# Editing a minibinder against 3-dehydroquinate dehydratase

Target, 3-dehydroquinate dehydratase: MPDLISVIRTSEQRWRIGLVNGPNMPHLEKRERERFGDVGTIRDLEARIRTLADALGVELVRTCVSNHEGEILDWIQTQTDDLDGLLVNPAGLTWTGEATRHALYDTGLPVIEIHFANPNRRGKPSIFTESVVGTCQGLRKHSYTAALVALVAMLDDGDFQKPGLFDERKRRGR

Starting binder: RSLYSDRFTKGDKEALVVLSPRDDDGDSFDGTLYDLNDGTSVTLTFKSEADARKAVLAALFVFLLQ

Predicted complex (target, then binder):
Amino acid sequence: MPDLISVIRTSEQRWRIGLVNGPNMPHLEKRERERFGDVGTIRDLEARIRTLADALGVELVRTCVSNHEGEILDWIQTQTDDLDGLLVNPAGLTWTGEATRHALYDTGLPVIEIHFANPNRRGKPSIFTESVVGTCQGLRKHSYTAALVALVAMLDDGDFQKPGLFDERKRRGR
Amino acid sequence: RSLYSDRFTKGDKEALVVLSPRDDDGDSFDGTLYDLNDGTSVTLTFKSEADARKAVLAALFVFLLQ
Repeated sequence: MPDLISVIRTSEQRWRIGLVNGPNMPHLEKRERERFGDVGTIRDLEARIRTLADALGVELVRTCVSNHEGEILDWIQTQTDDLDGLLVNPAGLTWTGEATRHALYDTGLPVIEIHFANPNRRGKPSIFTESVVGTCQGLRKHSYTAALVALVAMLDDGDFQKPGLFDERKRRGR
Repeated sequence: RSLYSDRFTKGDKEALVVLSPRDDDGDSFDGTLYDLNDGTSVTLTFKSEADARKAVLAALFVFLLQ
């Protein structure tokens, strides 16, 4: 692990990271294996992310997994004050969760949006894209590990493009 | 159309990294890591080329060093 930290990290900070998984993720093991692959339980996924976080010298401090947007909102609003960044898979909220998008924006924290499957297969982008610093999508376990590494790299750099709340014009190059 | 593309190996692990602009939202950049051993991939999308490049290279190094 010395090679991993020395290659990846440009800061010695032990960043404090939260992870949110939206609707359908509490019962990840019941989702269609043909579409999403064999991914284990949500707890298996969290354990994998915590192991990588420890190897990177950062901390996965708290997680939220819920089918209920109200619980997710309460968690974002009450459990993030001591965090440095968030990993969020909106899941079932991807096209409907405007309240969650606003709550994430209000934290002021950098967020990496994660998708277990490519949301563009439905022909419409996630509503979260404009309110996050980056998006990570891919099948199976790689989405979450890549998202964690990306978030850590952005936090170490400290010079990332901040997201907006509303931009009906979708400004190019700003 | 790629801004950068290269193959990397370490031991038995092999990956292809591709950095490209994304045209569907007009101002984003994709960094894609292909795991050539199992045929899976992951795409990281950011509003700047520098951020997408940094992110996908960091993901690559984690892939190669695990």

Every structure and binding outcome here was predicted by computation, and none was measured in an assay.

## Step 1: L44F

With L44F, the binder was predicted to bind far less avidly than the starting design. L44, on the binder's fourth strand, rested against target C136 and A146. The phenylalanine kept both and reached target A150, but nearby binder V42 lost its contact with target H142. The larger ring may have disturbed the seating of the strand, so the edit was dropped.

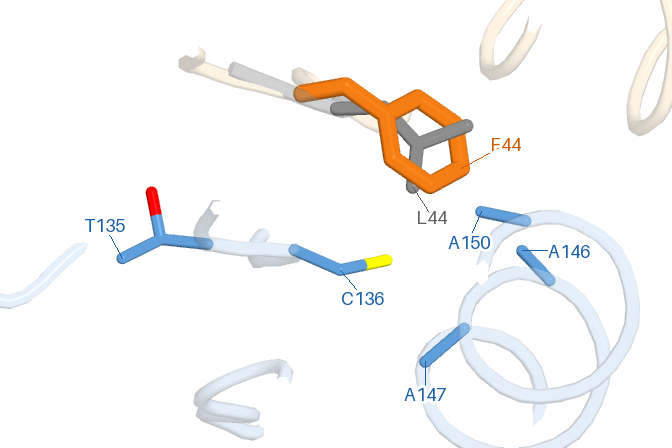
L44F beside target C136, A146 and A150, with the old side chain in gray, the new one in orange and target residues in blue. Here and below, any dashes link polar atoms that lie close in one sampled model; a bond that most other predictions lack is treated as absent in the text.

## Step 2: V42L/L44V

V42L/L44V was a large predicted setback. On the fourth strand, L42 traded target H142 for Q137 and S143, while the shorter V44 kept target C136 but lost A146. The binder's first helix also changed contacts: A58 gained target V149 and F61 gained target L4, but K54 lost target A153 and M154. This suggested a shift in the whole fit, attributable to neither edit alone.

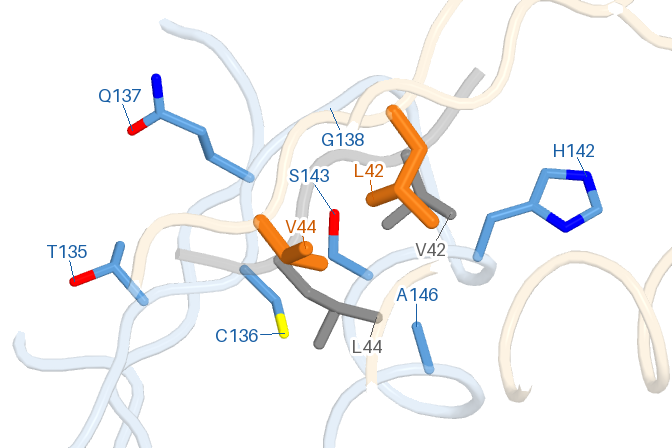
V42L/L44V with target C136, Q137, H142, S143 and A146.

## Step 3: A55P

Once A55P was introduced, the modelled binder held the target more loosely. A55, in the first helix, touched target A150. Proline added target A153, while binder K54 gained a hydrogen bond to target T10 and lost contact with M154. Proline lacks the backbone NH used in helical hydrogen bonding, so helix strain may have outweighed the new contacts.

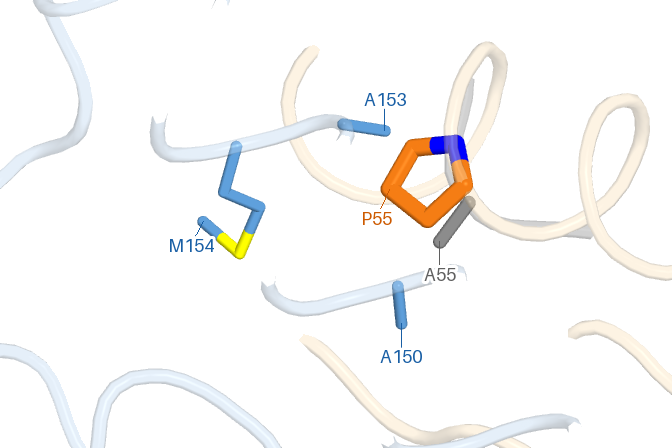
A55P with target A150, A153 and M154.

## Step 4: K47D/V62E

With K47D/V62E, the binder was expected to bind far less avidly. Its loop residue K47 had touched target Q161, and helical V62 had nestled among target I8, L52 and V149. The variant could not be placed reliably. Burying a carboxylate among those hydrocarbon side chains would plausibly be costly, although K47D might also have contributed.

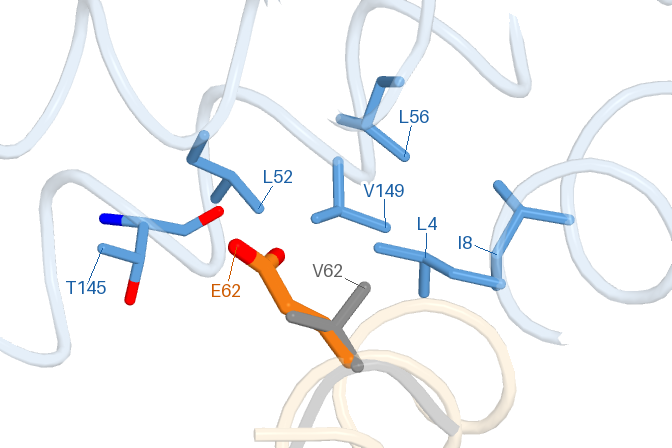
V62E laid onto the earlier design's pose, near target I8, L52 and V149.

## Step 5: D51G

The prediction for D51G was a large setback. D51, in the binder's first helix, lay against target M154 and near the like charge of target D157. Glycine made no lasting target contact. Any relief of repulsion was perhaps outweighed by lost packing and by glycine's flexibility, which tends to destabilize helices.

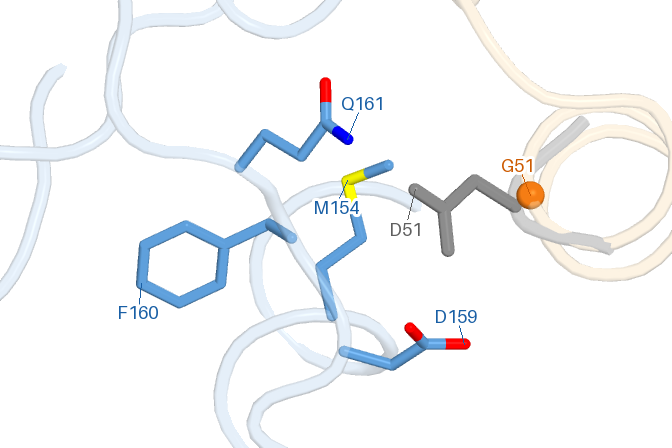
D51G with target M154, D159, F160 and Q161.

## Step 6: K54Y

Once K54Y was made, computed binding became far looser. Helical K54 had lain along target A153, M154 and D157, forming a salt bridge with the aspartate. The tyrosine variant had no dependable bound arrangement. Losing the charge pair was a likely cause, and the rigid ring may also have fitted poorly.

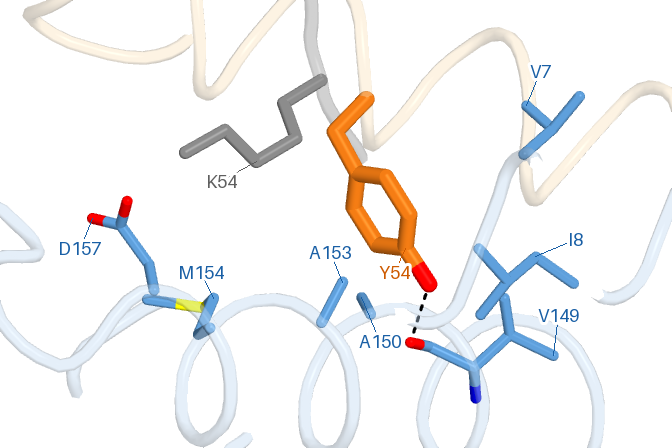
K54Y with target A153, M154 and D157.

## Step 7: F46Y

With F46Y, the binder was predicted to grip far less firmly. F46, on the fourth strand, occupied a nonpolar pocket formed by target I112, V133, G134, A150 and M154. With tyrosine, the binder's placement became uncertain. The only addition was a hydroxyl, which probably found neither room nor a hydrogen-bond partner there.

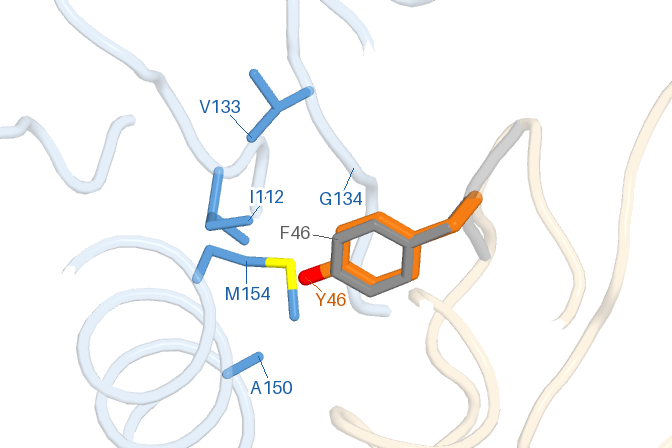
F46Y laid onto the earlier design's pose, among target I112, V133, G134, A150 and M154.

## Step 8: D38L/D51E

D38L/D51E amounted to a predicted setback. Binder loop residue D38 had only grazed target H142, and leucine found no consistent partner. E51 retained both the negative charge and the contact with target M154. These small contact changes did not explain the loss.

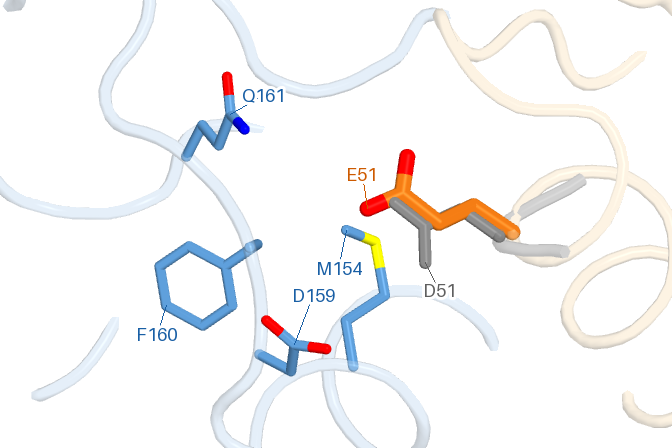
D51E with target M154, D159, F160 and Q161.

## Step 9: V42I/K47A

Once V42I/K47A was introduced, the modelled binder bound far more loosely. V42 had met target H142 and A146, and K47 had met target Q161, but the variant yielded no trustworthy complex. Isoleucine may have crowded the strand, or alanine may have removed a useful loop contact. The pair left those possibilities unresolved.

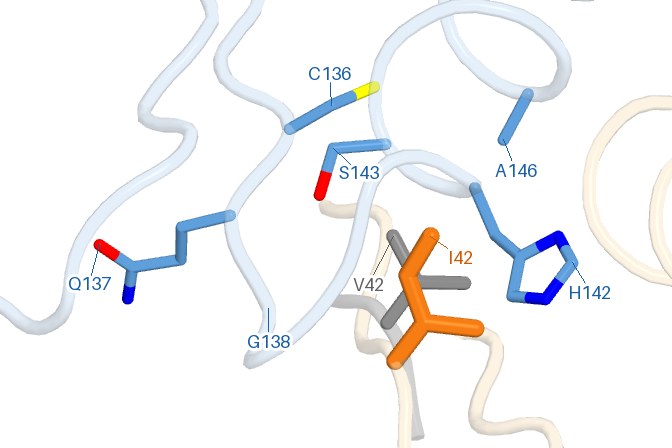
V42I with target G138, H142, S143 and A146.

## Step 10: L44S/L65H

With L44S/L65H, far weaker binding was expected. Strand residue L44 had covered target C136 and A146, while helical L65 had covered target L4. No reliable docking remained. Both edits put polar groups against nonpolar surface, probably sacrificing hydrophobic burial.

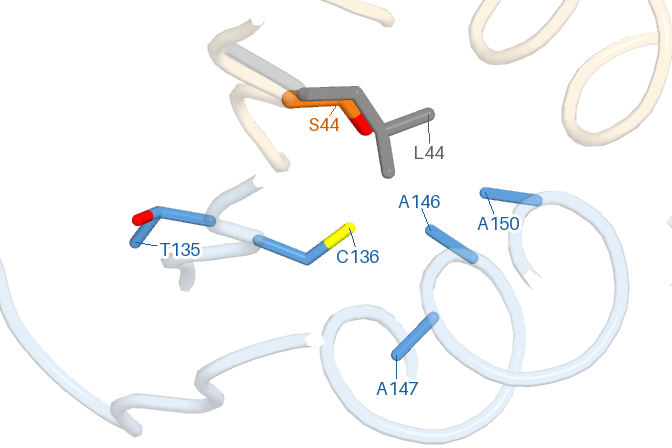
L44S with target C136, A146 and A150.

## Step 11: D24E/A58V

The computed result for D24E/A58V was a large setback. Binder loop residue D24 had only brushed target N120, and helical A58 had lightly touched target I8 and V149. The variant's position on the target was uncertain. Such faint contacts explained little, although a branched valine might have crowded the interface or weakened the helix.

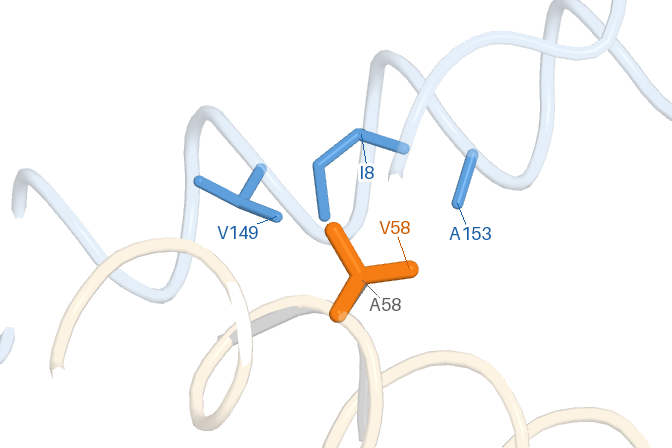
A58V laid onto the earlier design's pose, near target I8, V149 and A153.

## Step 12: T45D/F61I

Once T45D/F61I was made, predicted binding was far looser. T45, on the fourth strand, had formed a backbone hydrogen bond with target T135, and helical F61 had leaned on target V7 and I8. The variant could not be positioned with confidence. Backbone bonds need no particular side chain, but aspartate favors strands less than threonine and may have loosened the pairing. The effect of F61I could not be separated.

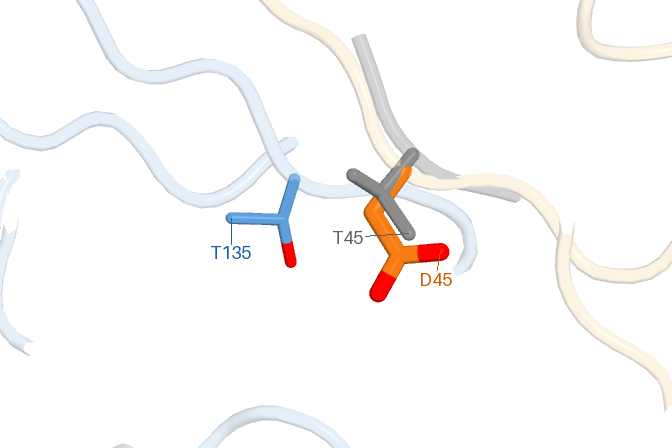
T45D laid onto the earlier design's pose, opposite target T135.

## Step 13: F61K

With F61K, the binder was predicted to bind more avidly than the starting design, until then still the running best. Lysine preserved the contacts with target V7 and I8, presumably through its hydrocarbon stem, leaving its charge free to face water. Elsewhere, binder D38 gained a salt bridge with target K141, which may have helped. The F61K variant became the running best.

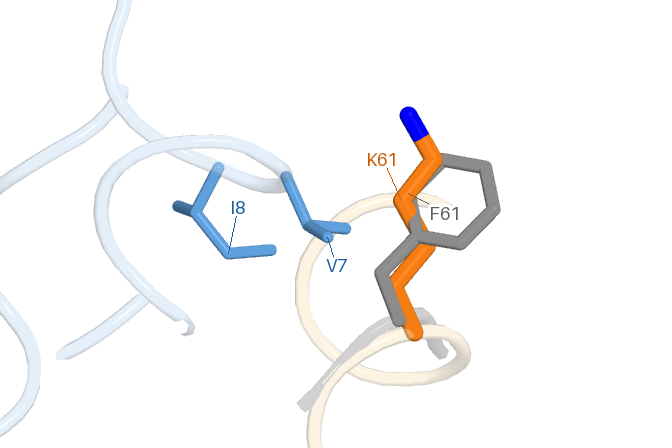
F61K with target V7 and I8.

## Step 14: V42T/K61F

V42T/K61F was a large predicted setback against the new running best. There, V42 had touched target G138, H142, S143 and A146, and K61 had touched target V7 and I8. The variant had no convincing bound position. Restoring phenylalanine undid the preceding gain, and threonine may have added a penalty by replacing a packed methyl with a hydroxyl.

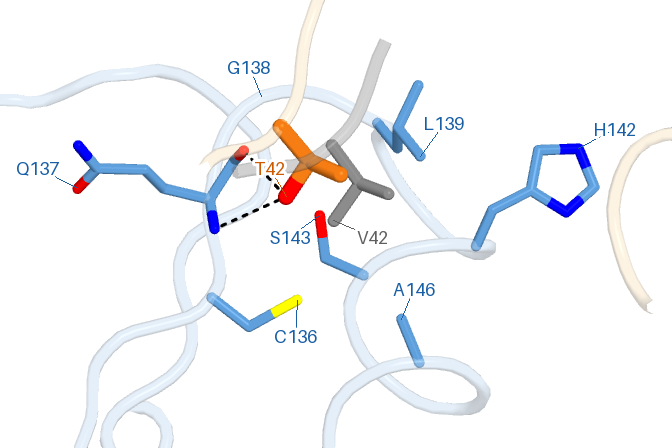
V42T with target G138, H142, S143 and A146.

## Step 15: D27W

Once D27W was added to the F61K design, the modelled binder bound about as before. Loop residue D27 had formed a salt bridge with target R169, whereas tryptophan made no persistent contact. That bridge apparently contributed little, as is common for charge pairs exposed to water. The edit was not kept.

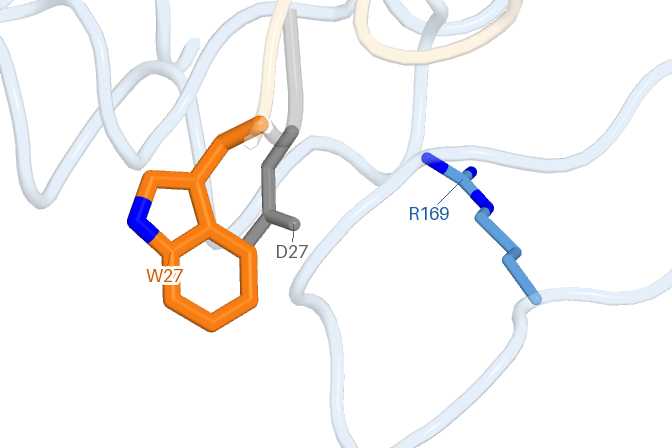
D27W with target R169.

## Step 16: A50R/A59W

With A50R/A59W, the binder was expected to bind more avidly than the running best. Both positions lay in its first helix. A50 had lacked a regular partner, but arginine formed a salt bridge with target D157. A59 had reached only target A146, whereas tryptophan spread across H142, T145, A146 and V149.

Binder L44 also gained target A150, and D51 gained target F160. Meanwhile, binder D38 lost its bridge to target K141, and V42 lost target S143 and A146. The new charge pair and broader packing plausibly outweighed these losses, though neither edit was tried alone. Both were carried forward.

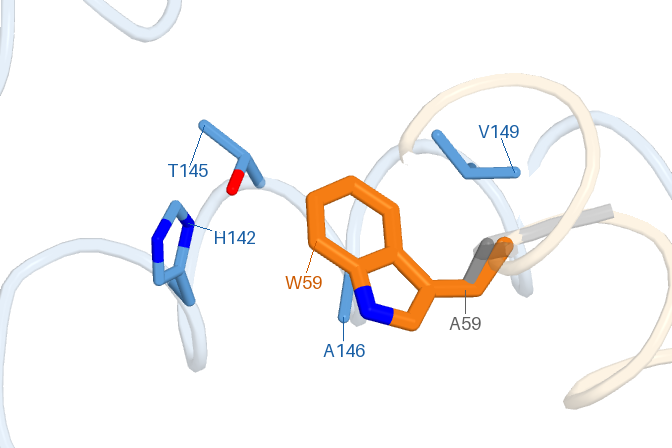
A59W with target H142, T145, A146 and V149.

## The resulting design

The overall best carried A50R/A59W/F61K. It was predicted to bind far better than the start, with a confidently modelled interface.

Final binder: RSLYSDRFTKGDKEALVVLSPRDDDGDSFDGTLYDLNDGTSVTLTFKSERDARKAVLAWLKVFLLQ

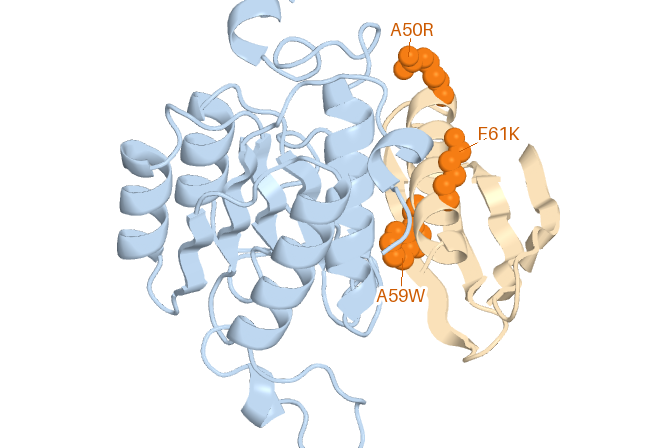
The final complex, with the target in pale blue, the binder in pale orange and the A50R/A59W/F61K side chains as orange spheres.

## What this target wanted from a binder

The predictions favored a binder strand paired through the backbones of T43 and T45 with target Q137 and T135. Its nonpolar side chains appeared to need a close fit: valine at 42, leucine at 44 and phenylalanine at 46.

On the binder's helix, they favored small A55 against target A150, with hydrophobic V62 and L65 near target I8 and L4. Lysine outperformed phenylalanine at 61. D51 beside target M154 and K54 paired with target D157 were best retained. A second positive charge at 50 and a broad aromatic ring at 59 were favored together, while the loop salt bridge at 27 seemed dispensable.

The predictions disfavored a larger ring at 44, tyrosine at 46 or 54, glycine at 51 and proline at 55. With less certainty, because the edits came in pairs, they also argued against polar replacements at 42, 44, 62 and 65, aspartate at 45 and valine at 58.